Antibody Fv variants against a PDZ domain-containing protein from Rotaria socialis

Target sequence: MESPRQTEGIFQYQHQSNTNERISQKWIQILGNNYEIYISDIYKPDNDTLGLALEGTIDTENGKETDTHHYIRTILPDGVIGKEGTLKPGDELLEINTQVLYGKNHMYVIEILKLFKHEIKLVCARRKIK

Starting Fv, heavy and light variable domains: VH: QVQLVQSGAEVKKPGSSVKVSCKASGGSFKNYSSSWVRQAPGQGLEYLGWILLEPGLIKYNEKFKGRVTITADKSTSTAYMELSSLRSEDTAVYYCAREYNKEASDDEDDYWGQGTMVTVSS VL: DVVMTQSPLSLPVTLGQPASISCRSSQSLLSDFLYTELYWFQQRPGQSPRRLIYKGSNRDSGVPDRFSGSGSGTDFTLKISRVEAEDVGVYYCMQDVENPLTFGQGTKLEIK

Predicted structure:
């Protein structure tokens, strides 16, 4: 007799791994092989903080503004992101849950981040060490 | 330089609705939010709601639960606030305000319309 | 809703002297993004409000350096180092840590 719990656990584990793999492959195709993709999947209780400060930048090429970026400036060790441990200062925020934040203006990014109260999956890029 | 021009003063009966417009002259609204704030005579400031003009994300003060509607028309750079089921307590000057929050930080701008007096009397 | 409590509500000041306005919030104004979401506005007689200070202590463009904001957590202060005649008006603190945005009651600054 197959164990529903054990079979279910294996299926869920493989499904999560395949989903994160697809997310990572998508972003590596967009950003290039000089980047690694980090995914932090956390639950934020009502009275906790993400503990995450962002810094936005705007690229310029030939004197013209091009795309915006949102980098993690600070991670509080005692916040849920810091306790989870995957993300680092300098990482670029790409998605929250299913919402793409890459290239969006800073006010939009802040307001979308506020929409998700508890179940939070952050997808970030980190430049590979040369 | 951005200048916000609001529609003119209105006198309304209880139970009716009012729609106030706020048009920006000059500049893009791509990175602006628009807030609506009111001030009853002799009183302080009270927030009604907020809209991010692109992509049109909206937040309301739930105190007004279903009575306030905020919209925007990107092609005319105009935001609108409609308040329904008017009461005498809604008599106030209604302000629109816009903020520019560019991530490069040094260009934080705060602009306010001239205000629109709405008087609700029987 | 976050309650914002200002004191004093009336502030008569002699020209050239300092002024200080207190604002207390019913909860911390430190956001999940590690910004202090506290703002100060000035409303001169007969005019629309104008923002003076954003995110706790940053002066808006064109605001004289005699205005300064300070504080953290739940206790905040707006200071005017030397009051000038054009500073007459009502000053409001505001929070943006939680919707709805809420203002203090206002502090009316007058010249003695």
């Amino acid at each position: 007799m197959e164990s529903p719990r054990q079979t279910e656990g294996i299926f869920q584990y493989q499904h999560q791994s395949n989903t994160n793999e697809r997310i990572s492959q998508k972003w590596i195709q967009i950003l290039g092989n000089n980047y690694e993709i980090y995914i932090s999947d956390i639950y934020k209780p009502d009275n906790d903080t993400l503990g995450l400060a962002l810094e936005g930048t705007i690229d310029t090429e030939n004197g013209k503004e091009t795309d915006t970026h949102h980098y993690i400036r600070t991670i509080l060790p005692d916040g849920v992101i810091g306790k989870e441990g995957t993300l680092k200062p300098g990482d670029e925020l790409l998605e929250i849950n299913t919402q793409v934040l890459y290239g969006k203006n800073h006010m939009y990014v802040i307001e979308i981040l506020k929409l998700f109260k508890h179940e939070i999956k952050l997808v970030c890029a980190r430049r590979k060490i040369k | 330089q951005v200048q916000l021009v609001q529609s003119g003063a209105e006198v309304k009966k209880p139970g009716s609705s009012v729609k106030v417009s706020c048009k920006a002259s000059g500049g893009s609204f791509k990175n602006y939010s628009s807030s609506w704030v009111r001030q009853a005579p002799g009183q302080g400031l009270e927030y009604l709601g907020w809209i991010l003009l692109e992509p049109g994300l909206i937040k309301y003060n739930e105190k007004f639960k279903g009575r306030v509607t905020i919209t925007a028309d990107k092609s005319t750079s105009t935001a609108y606030m409609e308040l329904s089921s008017l009461r005498s307590e809604d008599t106030a000057v209604y302000y629109c305000a816009r903020e520019y929050n560019k991530e490069a930080s040094d260009d934080e701008d705060d602009y306010w319309g001239q205000g629109t007096m709405v008087t609700v009397s029987s | 809703d976050v309650v914002m409590t200002q004191s004093p509500l009336s502030l008569p000041v002699t020209l050239g002297q300092p002024a200080s306005i207190s604002c207390r919030s019913s909860q911390s104004l430190l956001s999940d993004f590690l910004y202090t979401e506290l703002y100060w506005f000035q409303q001169r007689p007969g005019q629309s409000p104008r923002r003076l200070i954003y995110k706790g202590s940053n002066r808006d463009s064109g605001v004289p350096d005699r205005f300064s904001g300070s504080g953290s957590g739940t206790d905040f202060t707006l200071k005017i180092s030397r009051v000038e005649a054009e500073d007459v008006g009502v000053y409001y603190c505001m929070q943006d840590v939680e919707n709805p945005l809420t203002f203090g009651q206002g502090t009316k600054l007058e010249i003695k």

The site on this PDZ protein comprises a helix from H106 to K114, a strand that includes L52, A53 and L54, and nearby loop residues such as K44, T49, L50 and N105. Target residues carry no prefix here, while H: and L: mark the binder's heavy and light chains, each numbered sequentially rather than by an antibody scheme.

In the starting design, the heavy-chain loops cover the helix around M107, Y108 and E111. CDR-L1 lies along the strand and the loop before it, and also reaches the far end of the helix. All structures and binding changes are computed predictions, not measurements. Each variant is made from the baseline, the best design so far, and compared with it.

The H:N31->I/L:L34->W variant should bind the target far less tightly than the baseline, and neither replacement is kept. H:N31 hydrogen-bonds to N105, which an isoleucine side chain cannot do. L:L34 rests against G51, L52, A53, T74 and L76, where tryptophan would need more room. The variant cannot be placed reliably on the target, so both the lost bond and the crowding are inferences from the baseline.

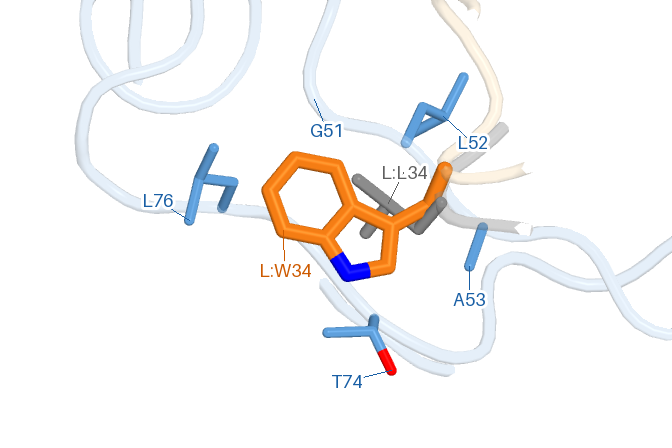
L:L34->W with target G51, L52, A53, T74 and L76, showing the old side chain in gray, the new one in orange and the target residues in blue. Only one of the repeated predictions is pictured each time, with dashes for its possible hydrogen bonds; the text counts only contacts that most of the models share.

For this binder, H:L52->W/L:Y35->L/L:D96->L is predicted to hinder binding severely, so the baseline stands. H:L52 lies against M107 and Y108, L:Y35 hydrogen-bonds to the backbone of target L54, and L:D96 only grazes K114. The variant puts a large ring at the helix contact while removing polar groups from the light chain. Its binding geometry is uncertain, and the cost cannot be divided among the replacements.

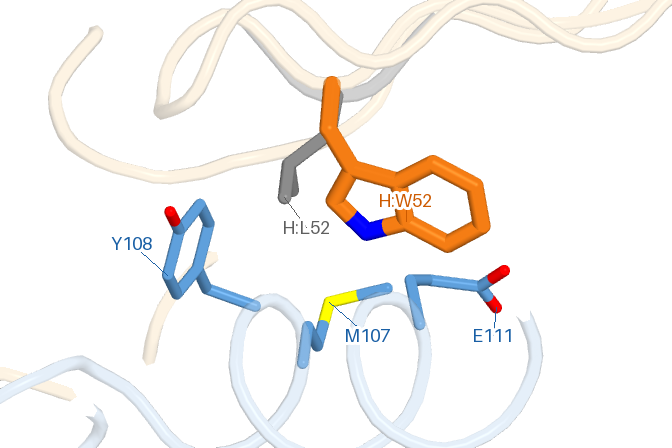
H:L52->W, with the variant overlaid on the baseline pose beside target M107, Y108 and E111.

Following H:K30->H/H:L52->V, predicted binding to the target is reduced, and the pair is dropped. H:K30 has no consistent partner on the target, which makes H:L52 the likelier source of the loss. Valine is still hydrophobic, but it is shorter and may not reach M107 and Y108 as leucine does. No dependable model of the complex confirms this.

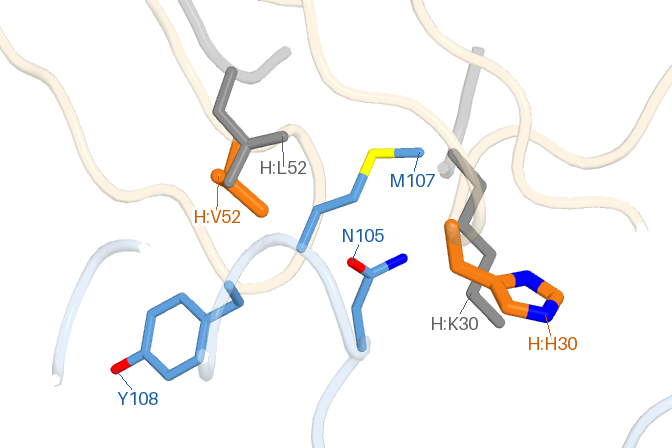
H:L52->V and H:K30->H with target N105, M107 and Y108.

The H:S33->T/H:L52->K variant should bind less tightly than the baseline and is set aside. Both original residues touch M107. Threonine adds a methyl group next to that methionine, and lysine brings a charge to a largely nonpolar contact. Either could disturb the fit on the helix, although the new contacts are too uncertain to read.

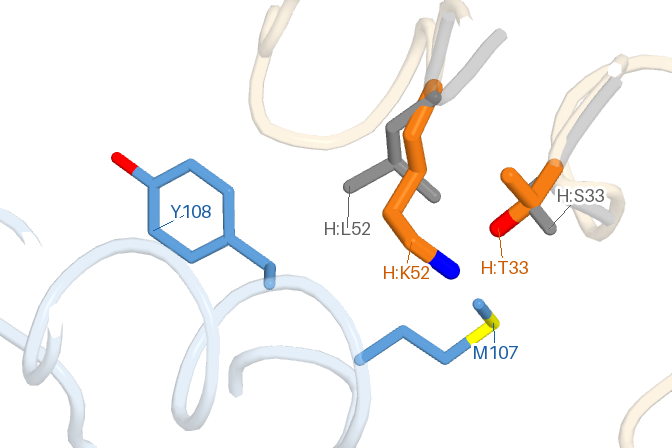
H:L52->K and H:S33->T, with the variant overlaid on the baseline pose beside target M107 and Y108.

For this binder, H:N101->L/L:D32->T is expected to hinder binding, and the baseline is unchanged. H:N101 sits against M107. L:D32 forms a salt bridge with K44, hydrogen-bonds to T49 and the backbone of L50, and pairs its own backbone with that of target L52. Threonine can still hydrogen-bond but has no charge to offer K44. That is a plausible cost, though the variant has no clear pose and the leucine may contribute too.

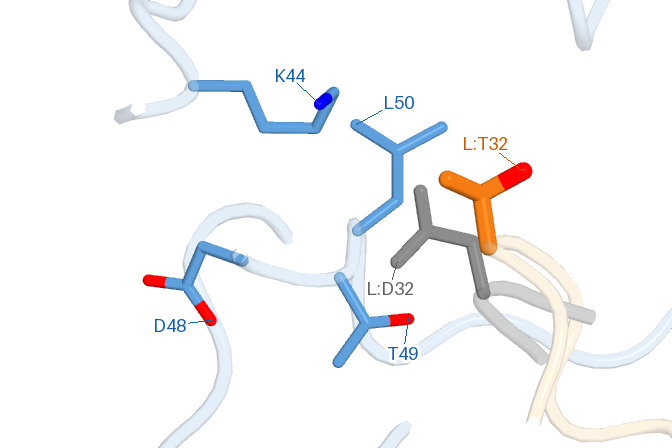
L:D32->T with target K44, D48, T49 and L50.

Following H:K59->R/L:F33->E, predicted binding is sharply reduced, and neither replacement carries forward. H:K59 pairs with E111 while lying near the like-charged K114, and arginine preserves that charge. L:F33 contacts I110, L113 and K114. Glutamate there might reach the lysine, but it would also put a carboxylate against hydrophobic side chains. This is the more drastic chemical change and perhaps the main penalty, though the variant's placement is unresolved.

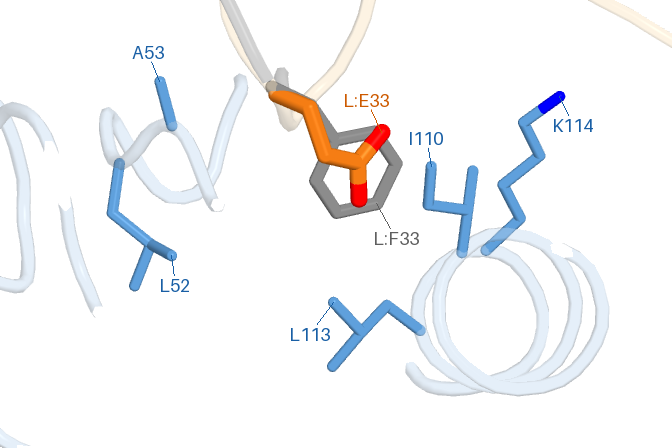
L:F33->E with target L52, A53, I110, L113 and K114.

The H:P55->L/L:L34->R variant should bind much less tightly than the baseline, which stays in place. H:P55 leans on Y108, and replacing a proline can loosen a loop as well as alter its contact. Arginine at L:34 brings a long, charged side chain to the mostly nonpolar patch around A53 and L76. With no trustworthy structure for the variant, both explanations remain open.

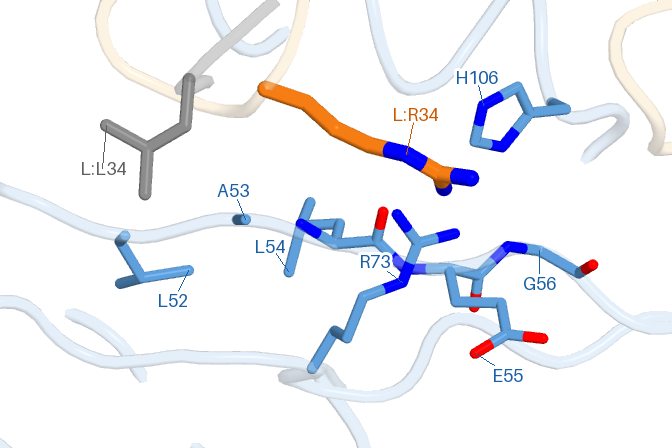
L:L34->R with target L52, A53, L54, E55, G56, R73 and H106.

For this binder, H:K59->Y/L:D32->Y/L:L34->K is predicted to hinder binding greatly, and the set is discarded. The tyrosines remove the charges that pair with E111 and K44, while lysine puts a charge where leucine lay on the strand. The model finds no settled arrangement, which is consistent with weakening the grip of both chains at once.

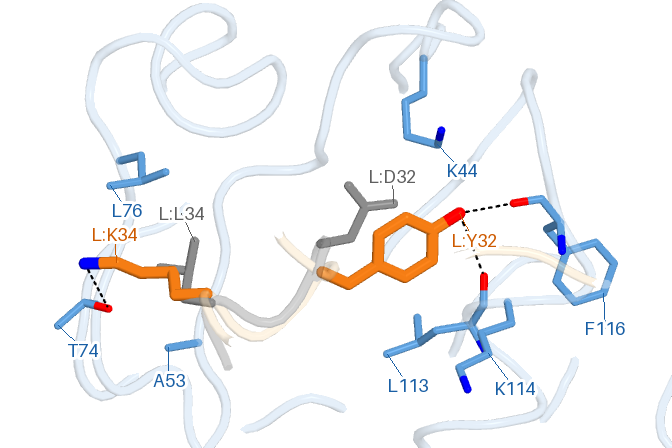
L:D32->Y and L:L34->K with target K44, A53, T74, L76, L113, K114 and F116.

Following H:S33->F/L:D32->L, computed binding is greatly reduced, so the baseline is retained. Leucine resembles aspartate in shape but can make none of its side-chain bonds to K44, T49 and L50. Phenylalanine, meanwhile, needs far more space beside M107 than serine does. The loss is larger than in the variant with threonine at L:32, but the accompanying replacements differ and neither complex is well defined, so this does not rank leucine against threonine.

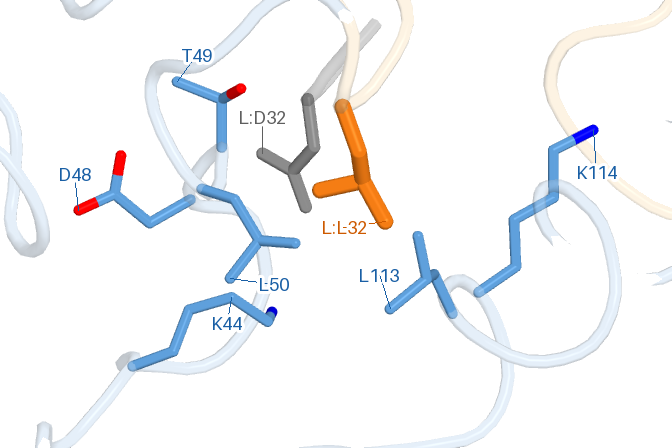
L:D32->L with target K44, D48, T49, L50, L113 and K114.

The H:S33->Y/L:L34->I variant should bind less tightly than the baseline and is not kept. Tyrosine again puts a ring in place of the small residue touching M107. Isoleucine keeps the size and hydrophobicity of L:L34 but branches closer to the backbone, which may change how it lies on the strand. The pose is doubtful, and either change of shape could be responsible.

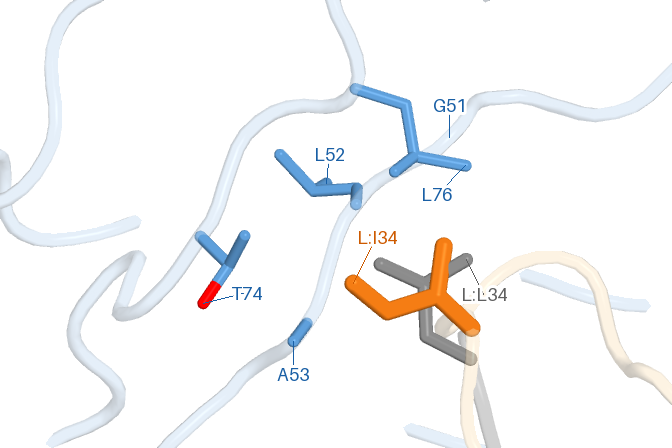
L:L34->I with target G51, L52, A53, T74 and L76.

For this binder, H:L52->F/L:L34->R is expected to hinder binding, and the starting design remains the baseline. Phenylalanine presents a broad, rigid face to M107 and Y108, and arginine again brings charge to the patch around A53 and L76. The loss is milder than when the same arginine accompanies H:P55->L, which suggests that the heavy-chain replacement affects its size. The new contacts cannot be established.

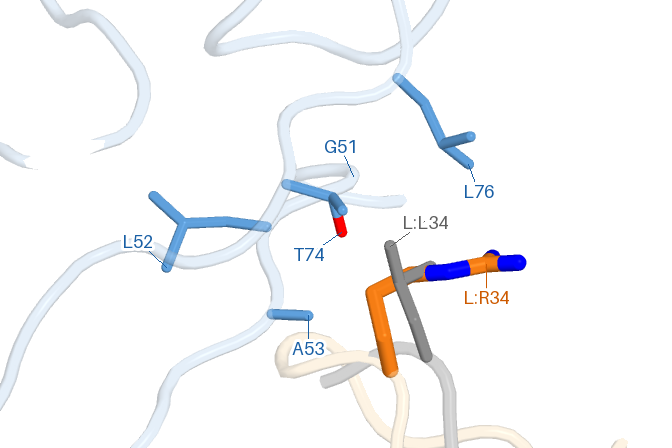
L:L34->R with target G51, L52, A53, T74 and L76.

Following H:E103->W/L:F33->T, predicted binding is greatly enhanced, and this variant becomes the baseline. In CDR-H3, a glutamate resting on H106 gives way to a tryptophan against I58, a suitable hydrophobic partner. In CDR-L1, phenylalanine touched I110, L113 and K114, whereas threonine touches L54 and I110, spanning strand and helix.

Backbone hydrogen bonds also appear between H:E54 and N105 and between L:S31 and T49, although L:D96 now lies near the like-charged E111. The smaller residue at L:33 may let the Fv settle differently while tryptophan adds nonpolar contact, but neither replacement is tested alone.

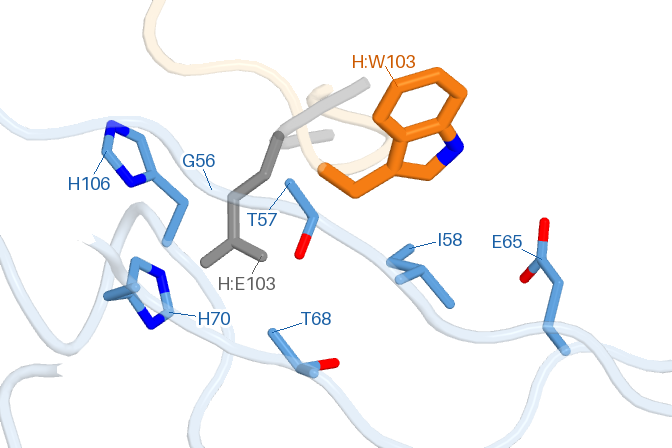
H:E103->W with target G56, T57, I58, E65, T68, H70 and H106.

The H:P55->Y/L:E98->D variant should bind more tightly than the baseline, and both replacements carry forward. Where proline touched only Y108, tyrosine extends over K104, N105 and Y108 and hydrogen-bonds to the N105 backbone. L:E98 had no lasting contact, while the shorter aspartate forms a salt bridge with K117, presumably because its charge is better positioned. Elsewhere, H:E54 loses its bond to N105 and H:W103 gains contact with E55. Each replacement adds an interaction, so both may contribute.

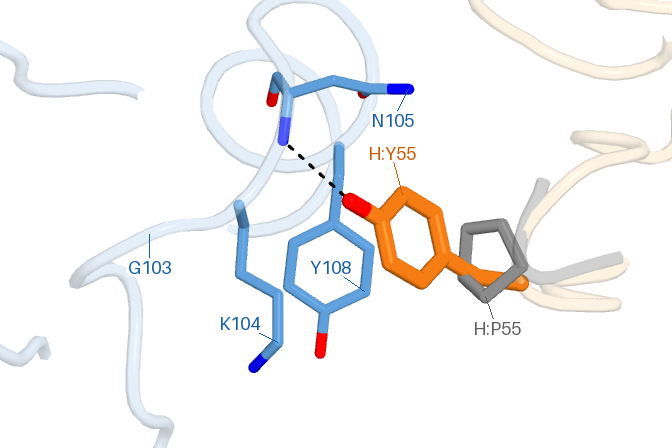
H:P55->Y with target G103, K104, N105 and Y108.

For this binder, H:L52->I/H:W103->K/L:L34->W is predicted to hinder binding severely, and none of these is adopted. Isoleucine at H:52 still meets M107 and Y108, and tryptophan at L:34 keeps leucine's partners and adds T74. The clearest loss is at H:103, where the baseline tryptophan lies against E55, G56, H70 and H106 but lysine only brushes I58 and H106.

H:Y55 also loses its packing against N105. In the other direction, H:A104 gains contact with G56 and T57, L:E37 pairs with K114, and H:K59 is no longer close to that lysine. Losing the H:103 ring may matter, as may a poorer fit at the former leucines, but the contacts do not fully explain so large a drop.

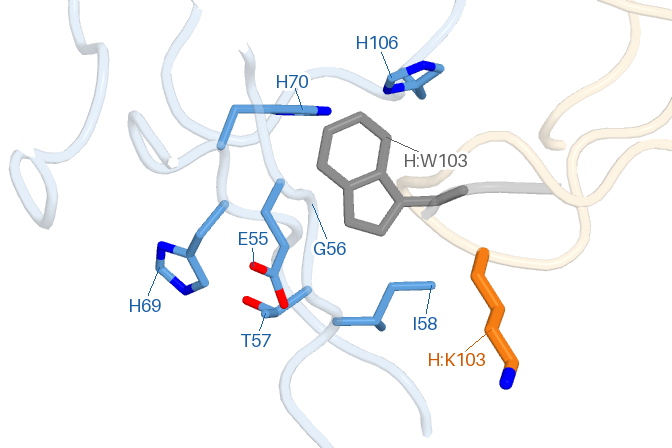
H:W103->K with target E55, G56, T57, I58, H69, H70 and H106.

Following H:Y32->S/H:N101->E/L:Y35->L, predicted binding is enhanced, and the variant becomes the baseline. H:N101 touched only M107, while glutamate contacts N105, H106 and M107 and hydrogen-bonds to the backbone of H106 and M107. These residues begin the helix, where exposed amide groups suit a carboxylate, so the glutamate probably acts as a helix cap.

H:32 only skims M107 before and after. L:Y35 has no persistent contact in the preceding baseline, and leucine just reaches I110. H:A104 gains contact with G56, H:D106 a hydrogen bond to H106, and H:E108 contact with M107, while H:E99 leaves M107 and H:W103 leaves E55 and G56. The cap is the most direct explanation, though removing the tyrosines may also help the loops rearrange.

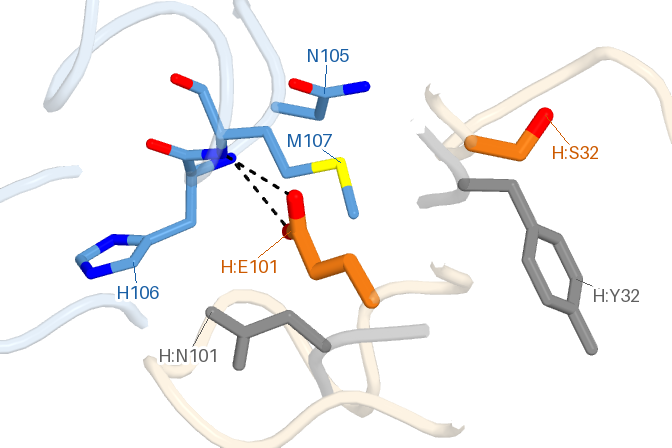
H:N101->E and H:Y32->S with target N105, H106 and M107.

The best design overall combines H:Y32->S/H:P55->Y/H:N101->E/H:E103->W with L:F33->T/L:Y35->L/L:E98->D. It is predicted to bind far more tightly than the starting design, and its interface is modelled with confidence.

Final Fv: VH: QVQLVQSGAEVKKPGSSVKVSCKASGGSFKNSSSSWVRQAPGQGLEYLGWILLEYGLIKYNEKFKGRVTITADKSTSTAYMELSSLRSEDTAVYYCAREYEKWASDDEDDYWGQGTMVTVSS VL: DVVMTQSPLSLPVTLGQPASISCRSSQSLLSDTLLTELYWFQQRPGQSPRRLIYKGSNRDSGVPDRFSGSGSGTDFTLKISRVEAEDVGVYYCMQDVDNPLTFGQGTKLEIK

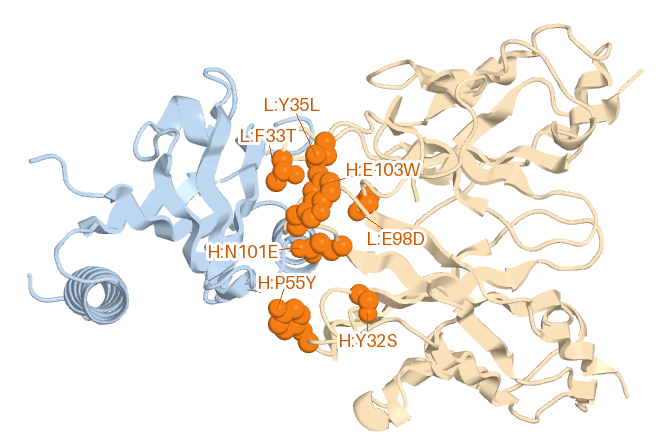
The whole final complex, with the target in pale blue, the binder in pale orange and the side chains that differ from the start as orange spheres.

The predictions favor a binder that holds the target's helix and strand together. At the start of the helix, they favor a carboxylate at H:101 for the backbone of H106 and M107, supported by hydrogen bonds from H:N31 and H:D106. Leucine at H:52 and tyrosine at H:55 cover the surface around M107 and Y108. Farther along, charges are matched: H:K59 with E111, L:E37 and L:D96 with K114, and L:D98 with K117. Tryptophan at H:103 is worth retaining, since it arrives with a large predicted gain and leaves with a large predicted loss, although it is not among the main contacts of the final complex.

On the strand side, the predictions favor aspartate at L:32 for K44, T49 and L50, a small residue such as threonine at L:33 between L54 and I110, and leucine at L:34 against A53 and L76. They disfavor variants that remove the L:32 carboxylate, put a charge at L:33 or L:34, enlarge H:S33, or exchange the leucine at H:52 or L:34, even for another hydrophobic residue. Every variant combines replacements, so these preferences are firmer for the combinations than for any single position.